# Side-chain edits in a nanobody designed against a GAF domain-containing protein

The target was a GAF domain-containing protein from Actinomycetes.

Target sequence: MTRPELSVARAFADLADALVDDFDLIDFLHLVAVRSQQSLGVDAVGILLADNHGGLNVVAASSEAARLLELFQLQAAEGPCLECYLSGTTVSSPDLAAEARWPRFVTHALKAGYRGVHAVPMRLHDTTIGGIDCAR

Starting nanobody, numbered sequentially: QVQLVETGGGLVQPGGSLKLSCAASGSISSINTMGWYRQAPGKQRELVATMSSDGSTYSEDSVKGRFTISRDNAKNTVYLQMNSLKPEDTAVYYCNAIVLSWNVSVYWGQGTQVTVSS

Modelled complex:
């Protein structure tokens, strides 16, 4: 019996021990996005990471549609994953039609067919370095 | 490229008021959104209020009706008027700016301490 949680945990541990260039990290995060979308049964997963200058970048997405959703969040300068990164806390919006925090993001996300989003921070030790965005 | 300086923090009694200022300087032409966050000792940073470039604002429910965010575009300064202050408002208040150019960049001020009572 395979435990997906143990596989993900081992992958992160291996990443912490073996990271030597950005290409390997981006390939790994792409795999994480695809596997997370499949395992959670959501329609889209995106991963944002802060660079050394504090800029947020879409580094992985489960599909091209997911990548476009994340890019629009950055272009609108508002959204669940951005807020998650800013606060360092989980951000949830299970009913986007009722969401007041991000009117431009919500308009786009609803038109794209998404009804809810959930973002969790990615941390290295005690520092928030990015976020994982899930939409359904 | 963008520097943010918060001022206006201090010690105030419950029920009192303070006005925080966040002056932006540097490459400010692409600032899209400015906002206020706060962090109490031992707690996570939380959103207080934001203002987008079109003037739209959002305030967190715990401060709605008591805190008002405003802007003076001539001075590139965002304010947080805090009324009816409570002990649970005690925190370091941080200003941030979201700059939209070819990518999204986030800048933070150093923070200003607000202490209510005691």
């Amino acid at each position: 019996m395979t435990r997906p949680e143990l596989s993900v945990a081992r992958a992160f541990a291996d990443l912490a021990d073996a990271l030597v260039d950005d290409f390997d990290l981006i390939d790994f995060l792409h795999l994480v996005a695809v596997r997370s979308q499949q395992s959670l049964g959501v329609d889209a997963v995106g991963i944002l990471l802060a660079d050394n200058h504090g800029g947020l970048n879409v580094v992985a997405a489960s599909s091209e549609a997911a990548r476009l959703l994340e890019l629009f969040q950055l272009q609108a300068a508002e959204g669940p994953c951005l807020e998650c990164y800013l606060s360092g806390t989980t951000v949830s919006s299970p009913d986007l039609a009722a969401e007041a925090r991000w009117p431009r993001f919500v308009t786009h996300a609803l038109k794209a067919g998404y009804r809810g989003v959930h973002a969790v921070p990615m941390r290295l030790h005690d520092t928030t370095i990015g976020g994982i965005d899930c939409a359904r | 490229q963008v520097q943010l300086v918060e001022t206006g923090g201090g010690l105030v009694q419950p029920g009192g008021s303070l006005k925080l200022s966040c002056a932006a300087s540097g490459s400010i032409s692409s600032i899209n959104t400015m906002g206020w966050y706060r962090q109490a000792p031992g707690k996570q940073r939380e959103l207080v209020a934001t203002m987008s470039s079109d003037g739209s604002t959002y305030s967190e429910d715990s401060v709605k009706g008591r805190f008002t965010i405003s802007r003076d575009n001539a001075k590139n300064t965002v304010y947080l008027q805090m009324n009816s202050l409570k002990p649970e408002d005690t925190a370091v208040y941080y200003c941030n700016a979201i700059v939209l150019s070819w990518n999204v960049s986030v800048y933070w001020g150093q923070g200003t301490q607000v202490t209510v009572s005691s």

All structures were predicted, and each outcome came from comparing computed interfaces rather than from measurement.

## Asparagine 32 to arginine

Binder Asn32, in CDR1, touched target Ala77. Relative to the starting design, arginine made the nanobody a better predicted binder, and this mutant became the current lead. Arg32 kept the Ala77 contact and brought a like charge near target Arg104, so the contacts did not explain the gain.

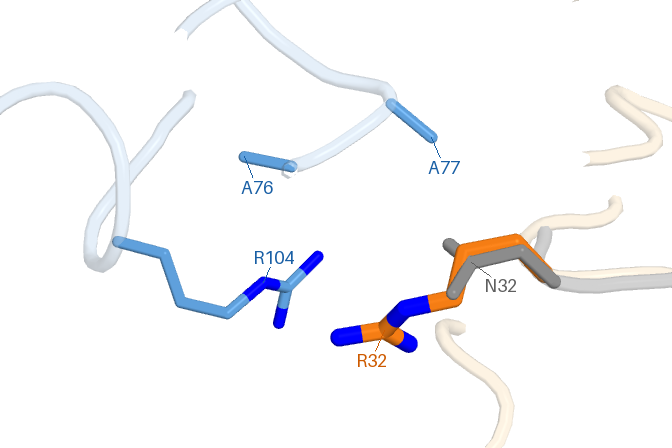
Asparagine 32 to arginine near target Ala76, Ala77 and Arg104, with the old side chain gray, the new one orange and target residues blue. Throughout, dashed lines are the polar contacts of just the one model drawn; the text goes by what most predictions agree on, which may be fewer bonds.

## Tyrosine 58 to glutamine and valine 106 to leucine

Binder Tyr58, in CDR2, lay against target Ala100 and Arg101, while Val106, in CDR3, touched target Leu86. Predicted affinity was greatly diminished versus the current lead. No reliable binding mode emerged, and the loss could not be assigned to either edit.

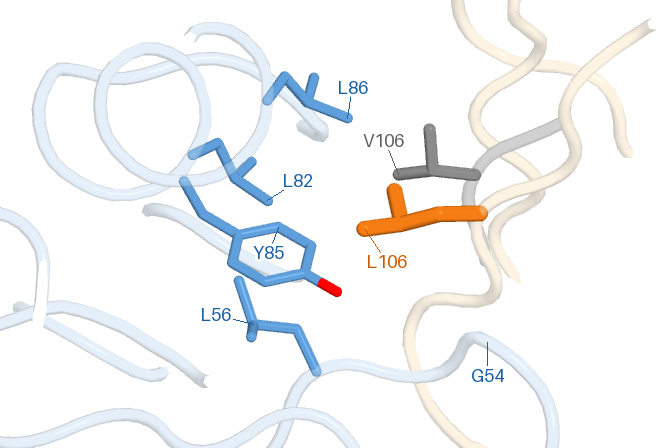
Valine 106 to leucine near target Leu82, Tyr85 and Leu86.

## Aspartate 54 to glutamine and tyrosine 58 to aspartate

In CDR2, binder Asp54 formed a salt bridge with target Arg104, and Tyr58 touched target Ala100 and Arg101. This mutant looked like a large step backward in predicted binding. Its placement on the target was uncertain. Removing the bridging charge, the aromatic ring or both may have been responsible.

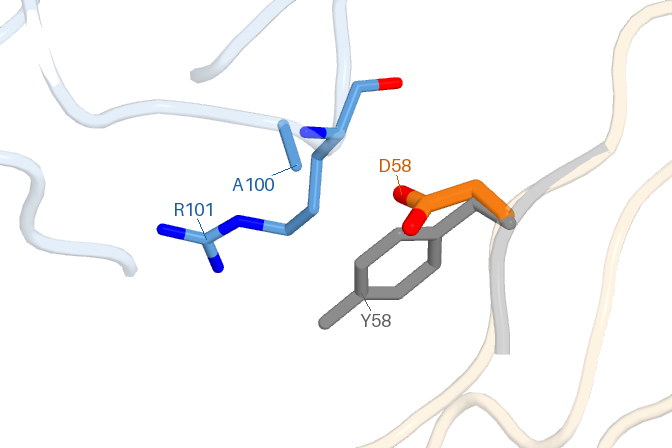
Tyrosine 58 to aspartate, overlaid on the earlier design's pose, with target Ala100 and Arg101.

## Leucine 100 to lysine and serine 105 to asparagine

In CDR3, binder Leu100 contacted target Gln75, and Ser105 only grazed target Gly54 and Gly55. In predicted binding, the advantage went to the mutant, which became the current lead.

Lys100 kept the Gln75 contact, and Asn105 formed a hydrogen bond to the backbone of target His53. Binder Val104 also gained contacts with target Ala77 and Leu82. The longer polar side chain at 105 may have helped seat the loop, although neither edit was tested alone.

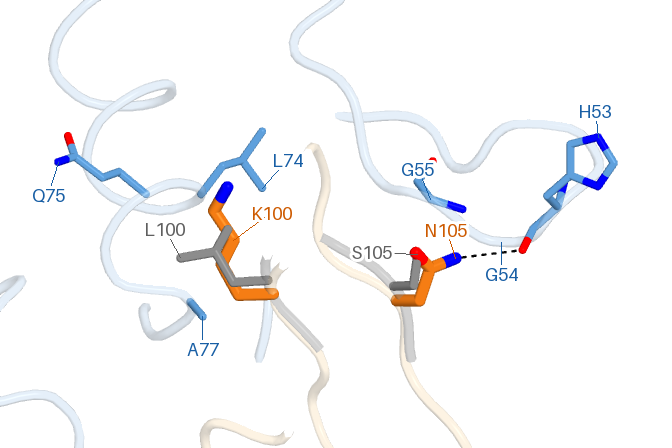
Leucine 100 to lysine and serine 105 to asparagine near target His53, Gly54, Gly55 and Gln75.

## Tyrosine 58 to arginine

Binder Tyr58 rested on target Ala100 and Arg101. Assessed against the target, the arginine mutant showed a loss in predicted affinity.

Arg58 formed a salt bridge with target Glu83, but sat against the like-charged Arg101 and no longer touched Ala100. Binder Tyr37 lost its hydrogen bond and packing with Glu83, and Val104 lost target Leu82. These costs apparently outweighed both the salt bridge and new CDR3 contacts with target Gly54.

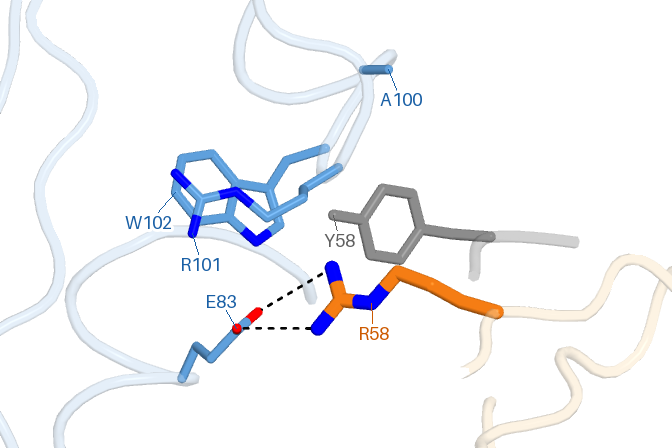
Tyrosine 58 to arginine near target Glu83, Ala100 and Arg101.

## Lysine 100 to tyrosine and valine 104 to tryptophan

Binder Lys100 touched target Gln75. Val104 nestled against target Leu74, Ala77 and Leu82, and its backbone hydrogen-bonded to that of target Leu56. With both edits applied, binding was expected to weaken greatly.

Tyr100 added target Leu74, and Trp104 spread to target Gly55, Leu56 and Tyr85. However, the backbone bond disappeared, and binder Ile98 shifted from target Leu82 to Ala77. The added bulk may have pushed CDR3 out of position.

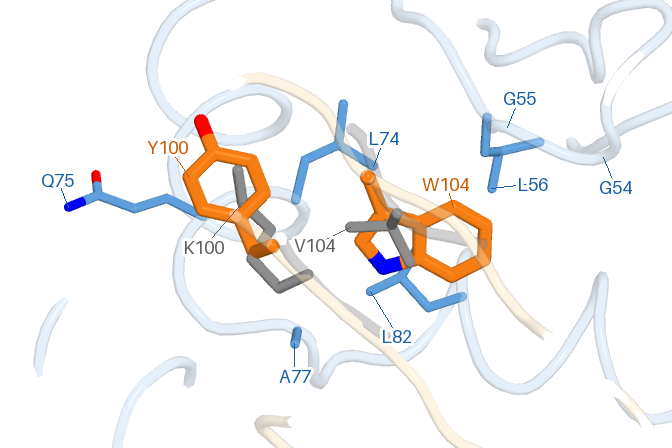
Lysine 100 to tyrosine and valine 104 to tryptophan near target Leu56, Leu74, Gln75 and Leu82.

## Valine 104 to methionine and asparagine 105 to serine

Binder Val104 and Asn105 hydrogen-bonded to the target backbone at Leu56 and His53, respectively. Relative to the current lead, the edits made the nanobody a much poorer predicted binder.

Both bonds were lost. Met104 touched target Leu56, Leu74 and Leu82 but not Ala77, and Ser105 made only glancing contact. A new backbone bond between binder Val106 and target Gly54 suggested that the loop had shifted without recovering an equivalent fit.

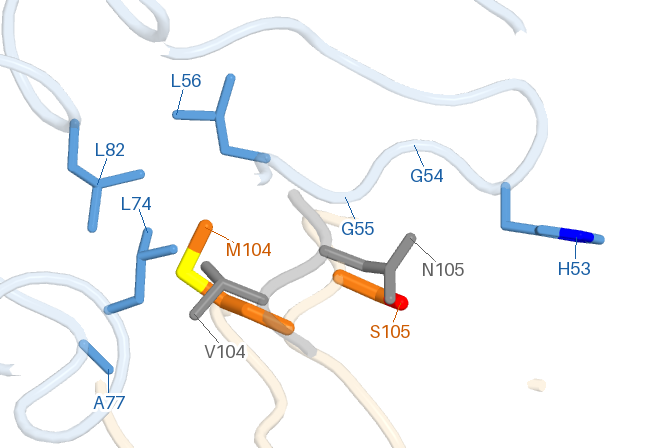
Valine 104 to methionine and asparagine 105 to serine near target His53, Leu56, Leu74 and Leu82.

## Valine 106 to tyrosine

In the current lead, binder Val106 lay against target Tyr85 and Leu86. Predicted affinity fell sharply with tyrosine.

Tyr106 kept both contacts and reached target Gly54. However, binder Val104 lost its backbone bond to target Leu56, binder Tyr37 lost target Glu83, and binder Glu60 approached that same acidic residue. The ring was probably too large to fit without displacing the binder.

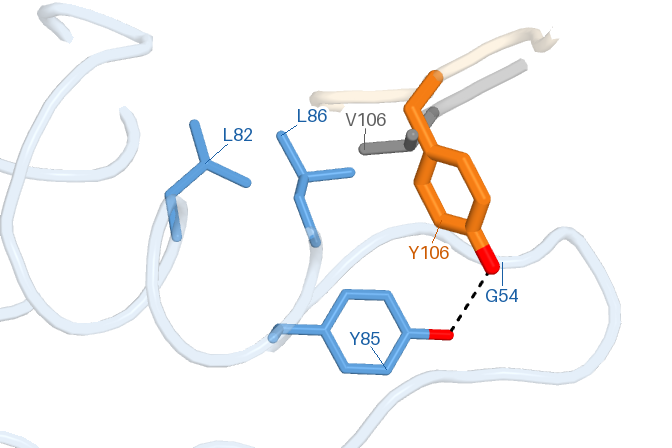
Valine 106 to tyrosine near target Gly54, Tyr85 and Leu86.

## Valine 104 to glutamine and asparagine 105 to glutamine

Binder Val104 occupied the patch formed by target Leu74, Ala77 and Leu82, while Asn105 bonded to the target His53 backbone. The double mutant looked like a major setback for predicted binding. It could not be placed reliably. A polar amide may have suited the hydrophobic patch poorly, but the longer side chain at 105 could also have contributed.

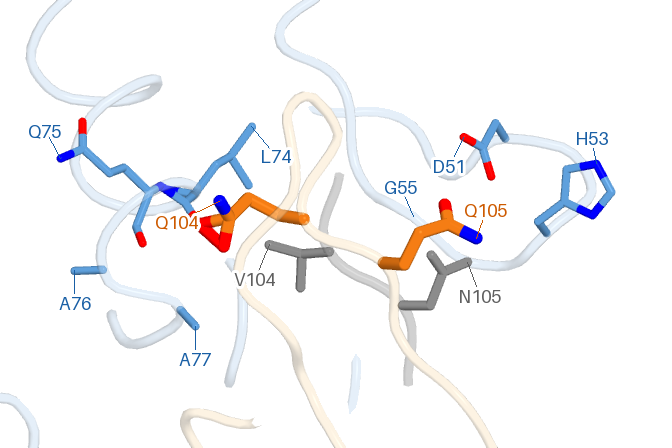
Valine 104 to glutamine and asparagine 105 to glutamine near target His53, Leu74 and Ala77.

## Asparagine 103 to arginine

Binder Asn103, in CDR3, only brushed target Asp51, Gly55 and Leu56. In predicted binding, the mutant roughly tied with the current lead, and the edit was not carried forward. Arg103 formed a salt bridge with Asp51. The cost of stripping water from the two charges may have offset their attraction.

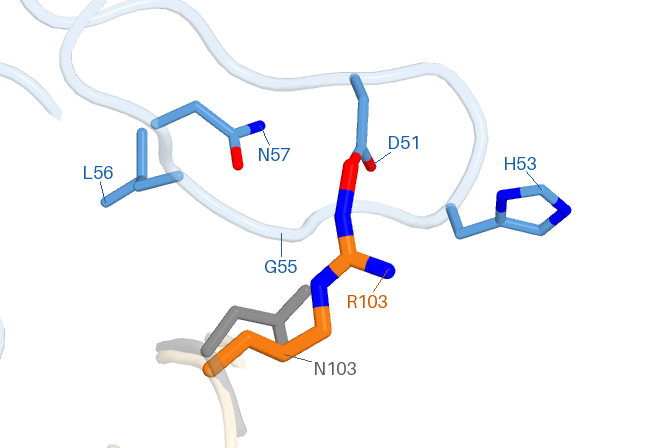
Asparagine 103 to arginine near target Asp51, Gly55 and Leu56.

## Arginine 32 to phenylalanine and valine 106 to glycine

Binder Arg32 touched target Ala77 near target Arg104, and Val106 touched target Tyr85 and Leu86. This mutant showed a large loss in computed affinity. No dependable complex was obtained. Glycine may have removed packing and loosened CDR3, but its effect could not be separated from that of phenylalanine.

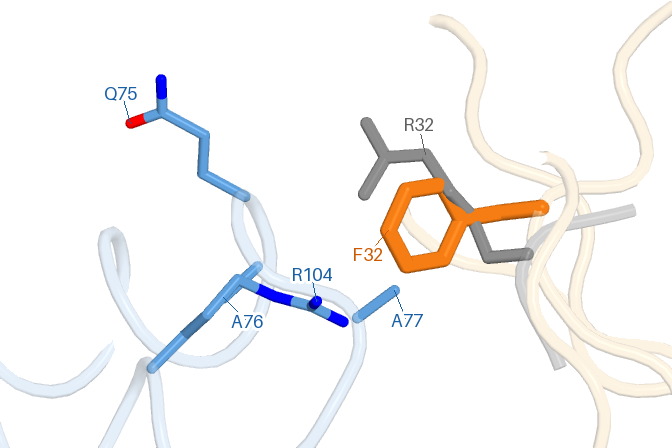
Arginine 32 to phenylalanine near target Ala77 and Arg104.

## Valine 104 to tryptophan and asparagine 105 to serine

Binder Val104 and Asn105 linked CDR3 to the target backbone at Leu56 and His53. With these edits, binding was expected to weaken severely. The mutant's position on the target remained unresolved. Crowding at 104, a side chain too short to reach His53 from 105, or both could have accounted for this.

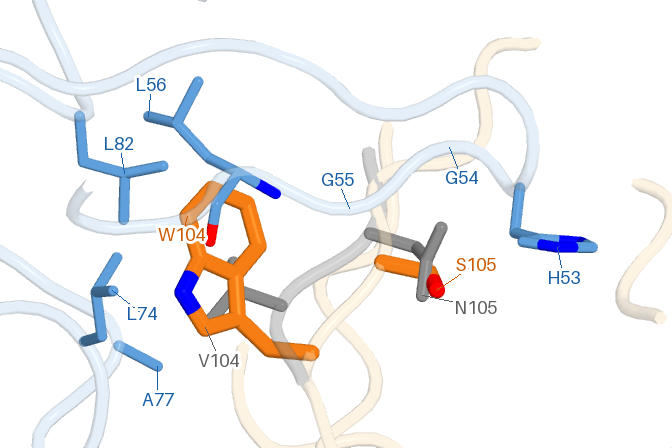
Valine 104 to tryptophan and asparagine 105 to serine near target His53, Leu56, Leu74 and Leu82.

## Arginine 32 to phenylalanine

Binder Arg32, which touched target Ala77 close to target Arg104, was this time edited alone. Relative to the current lead, phenylalanine made the nanobody a far poorer predicted binder.

Phe32 kept Ala77 and removed the like-charge pairing. Binder Lys100 gained a hydrogen bond to the target Gln75 backbone, while Ile98 lost target Leu86. These modest changes did not explain so large a drop, but this edit may have sufficed to cause the earlier loss with Gly106.

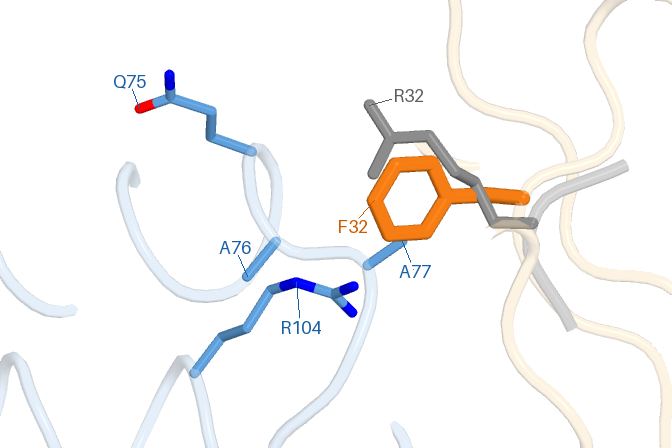
Arginine 32 to phenylalanine near target Gln75, Ala77 and Arg104.

## Valine 106 to threonine

Binder Val106 contacted target Tyr85 and Leu86. With threonine, predicted affinity improved, and the mutant became the current lead.

Thr106 retained only Leu86, so added contact did not explain the gain. Unlike tyrosine, leucine or glycine, threonine preserves valine's compact, beta-branched shape, and its hydroxyl may have suited a partly exposed position.

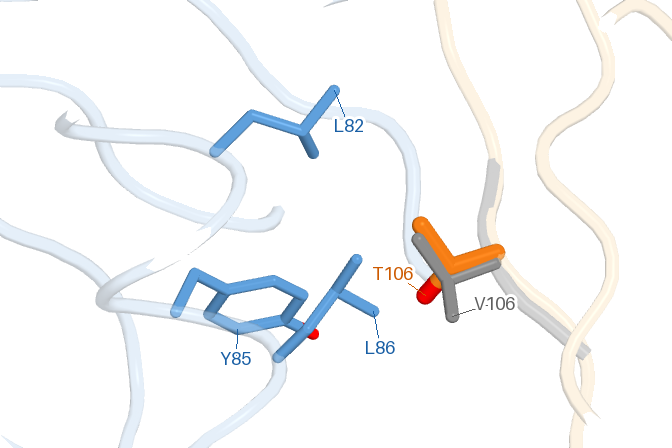
Valine 106 to threonine near target Leu82, Tyr85 and Leu86.

## Tyrosine 58 to valine and asparagine 105 to histidine

Binder Tyr58 covered target Ala100 and Arg101, and Asn105 bonded to the target His53 backbone. In predicted binding, the current lead held a large advantage.

His105 kept the His53 bond, added one to the target Gly55 backbone and lay against Gly54 and Gly55. Val58 reached only Arg101, and binder Leu47 lost target Glu83. Loss of the tyrosine ring was a plausible cause, although a cost from histidine could not be excluded.

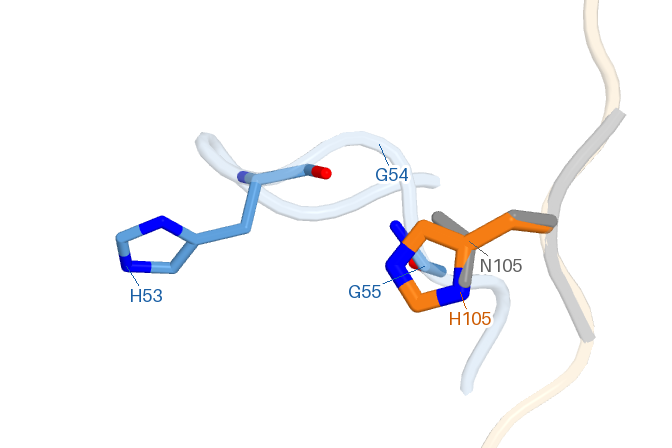
Asparagine 105 to histidine near target His53, Gly54 and Gly55.

## Serine 52 to arginine and tryptophan 102 to arginine

Neither binder Ser52, in CDR2, nor Trp102, in CDR3, made consistent contact with the target. The mutant showed a gain in predicted affinity and became the current lead.

Arg52 hydrogen-bonded to the backbone of target Ala100 and Arg101 and rested against Pro103, while Arg102 remained without a stable contact. Arginine's reach and hydrogen-bond donors made position 52 the likelier source of the gain, though the edits were not separated.

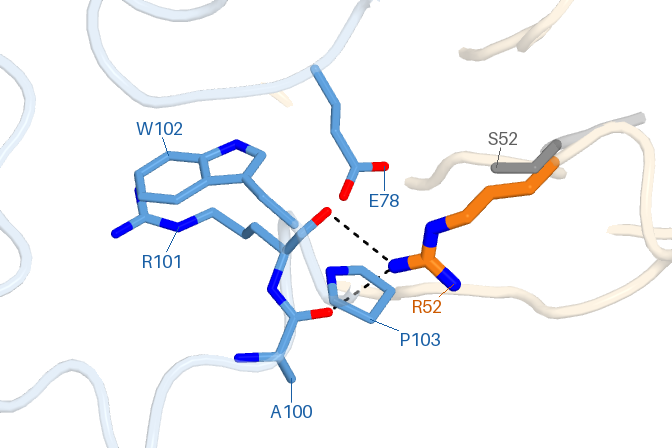
Serine 52 to arginine near target Ala100, Arg101 and Pro103.

## Final design and the target's preferences

The best design carried Arg32, Arg52, Lys100, Arg102, Asn105 and Thr106. It had a confidently modelled interface and was predicted to bind far better than the starting nanobody.

Final sequence: QVQLVETGGGLVQPGGSLKLSCAASGSISSIRTMGWYRQAPGKQRELVATMRSDGSTYSEDSVKGRFTISRDNAKNTVYLQMNSLKPEDTAVYYCNAIVKSRNVNTYWGQGTQVTVSS

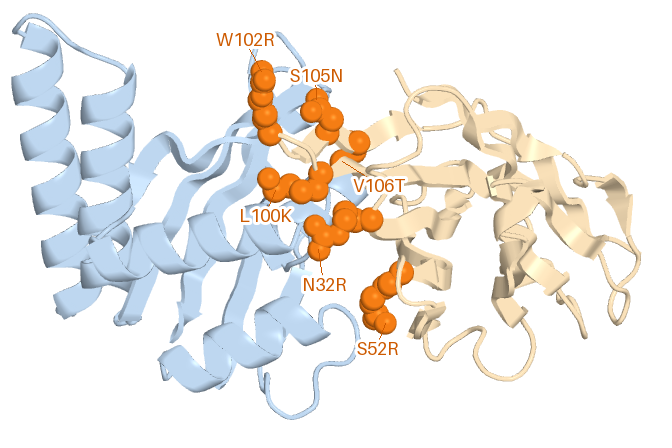
The final complex, with the target pale blue, the binder pale orange and side chains that differ from the start as orange spheres.

The predictions favored a compact CDR3 core. Binder Val104 fitted against target Leu74, Ala77 and Leu82 while bonding to the Leu56 backbone, and Asn105 reached the His53 backbone. Binder Ile98 and a small branched residue at 106, preferably threonine, met target Leu86, while Lys100 lay along target Gln75 and Ala77.

Outside CDR3, the predictions favored arginine at binder position 32, tyrosine at 58 against target Ala100 and Arg101, and probably a long hydrogen-bond donor at 52 for the same loop. Unedited framework residues completed the interface: Tyr37 and Leu47 at target Glu83, Tyr37 and Trp108 at Leu86, and Gln44 at Thr89.

The predictions disfavored phenylalanine at binder position 32, tyrosine at 106 and every mutant that replaced Tyr58 or enlarged Val104, although most of those carried a second edit. New salt bridges brought no predicted gain, and extra contacts did not compensate when the hydrogen bonds to target Leu56 or Glu83 were lost.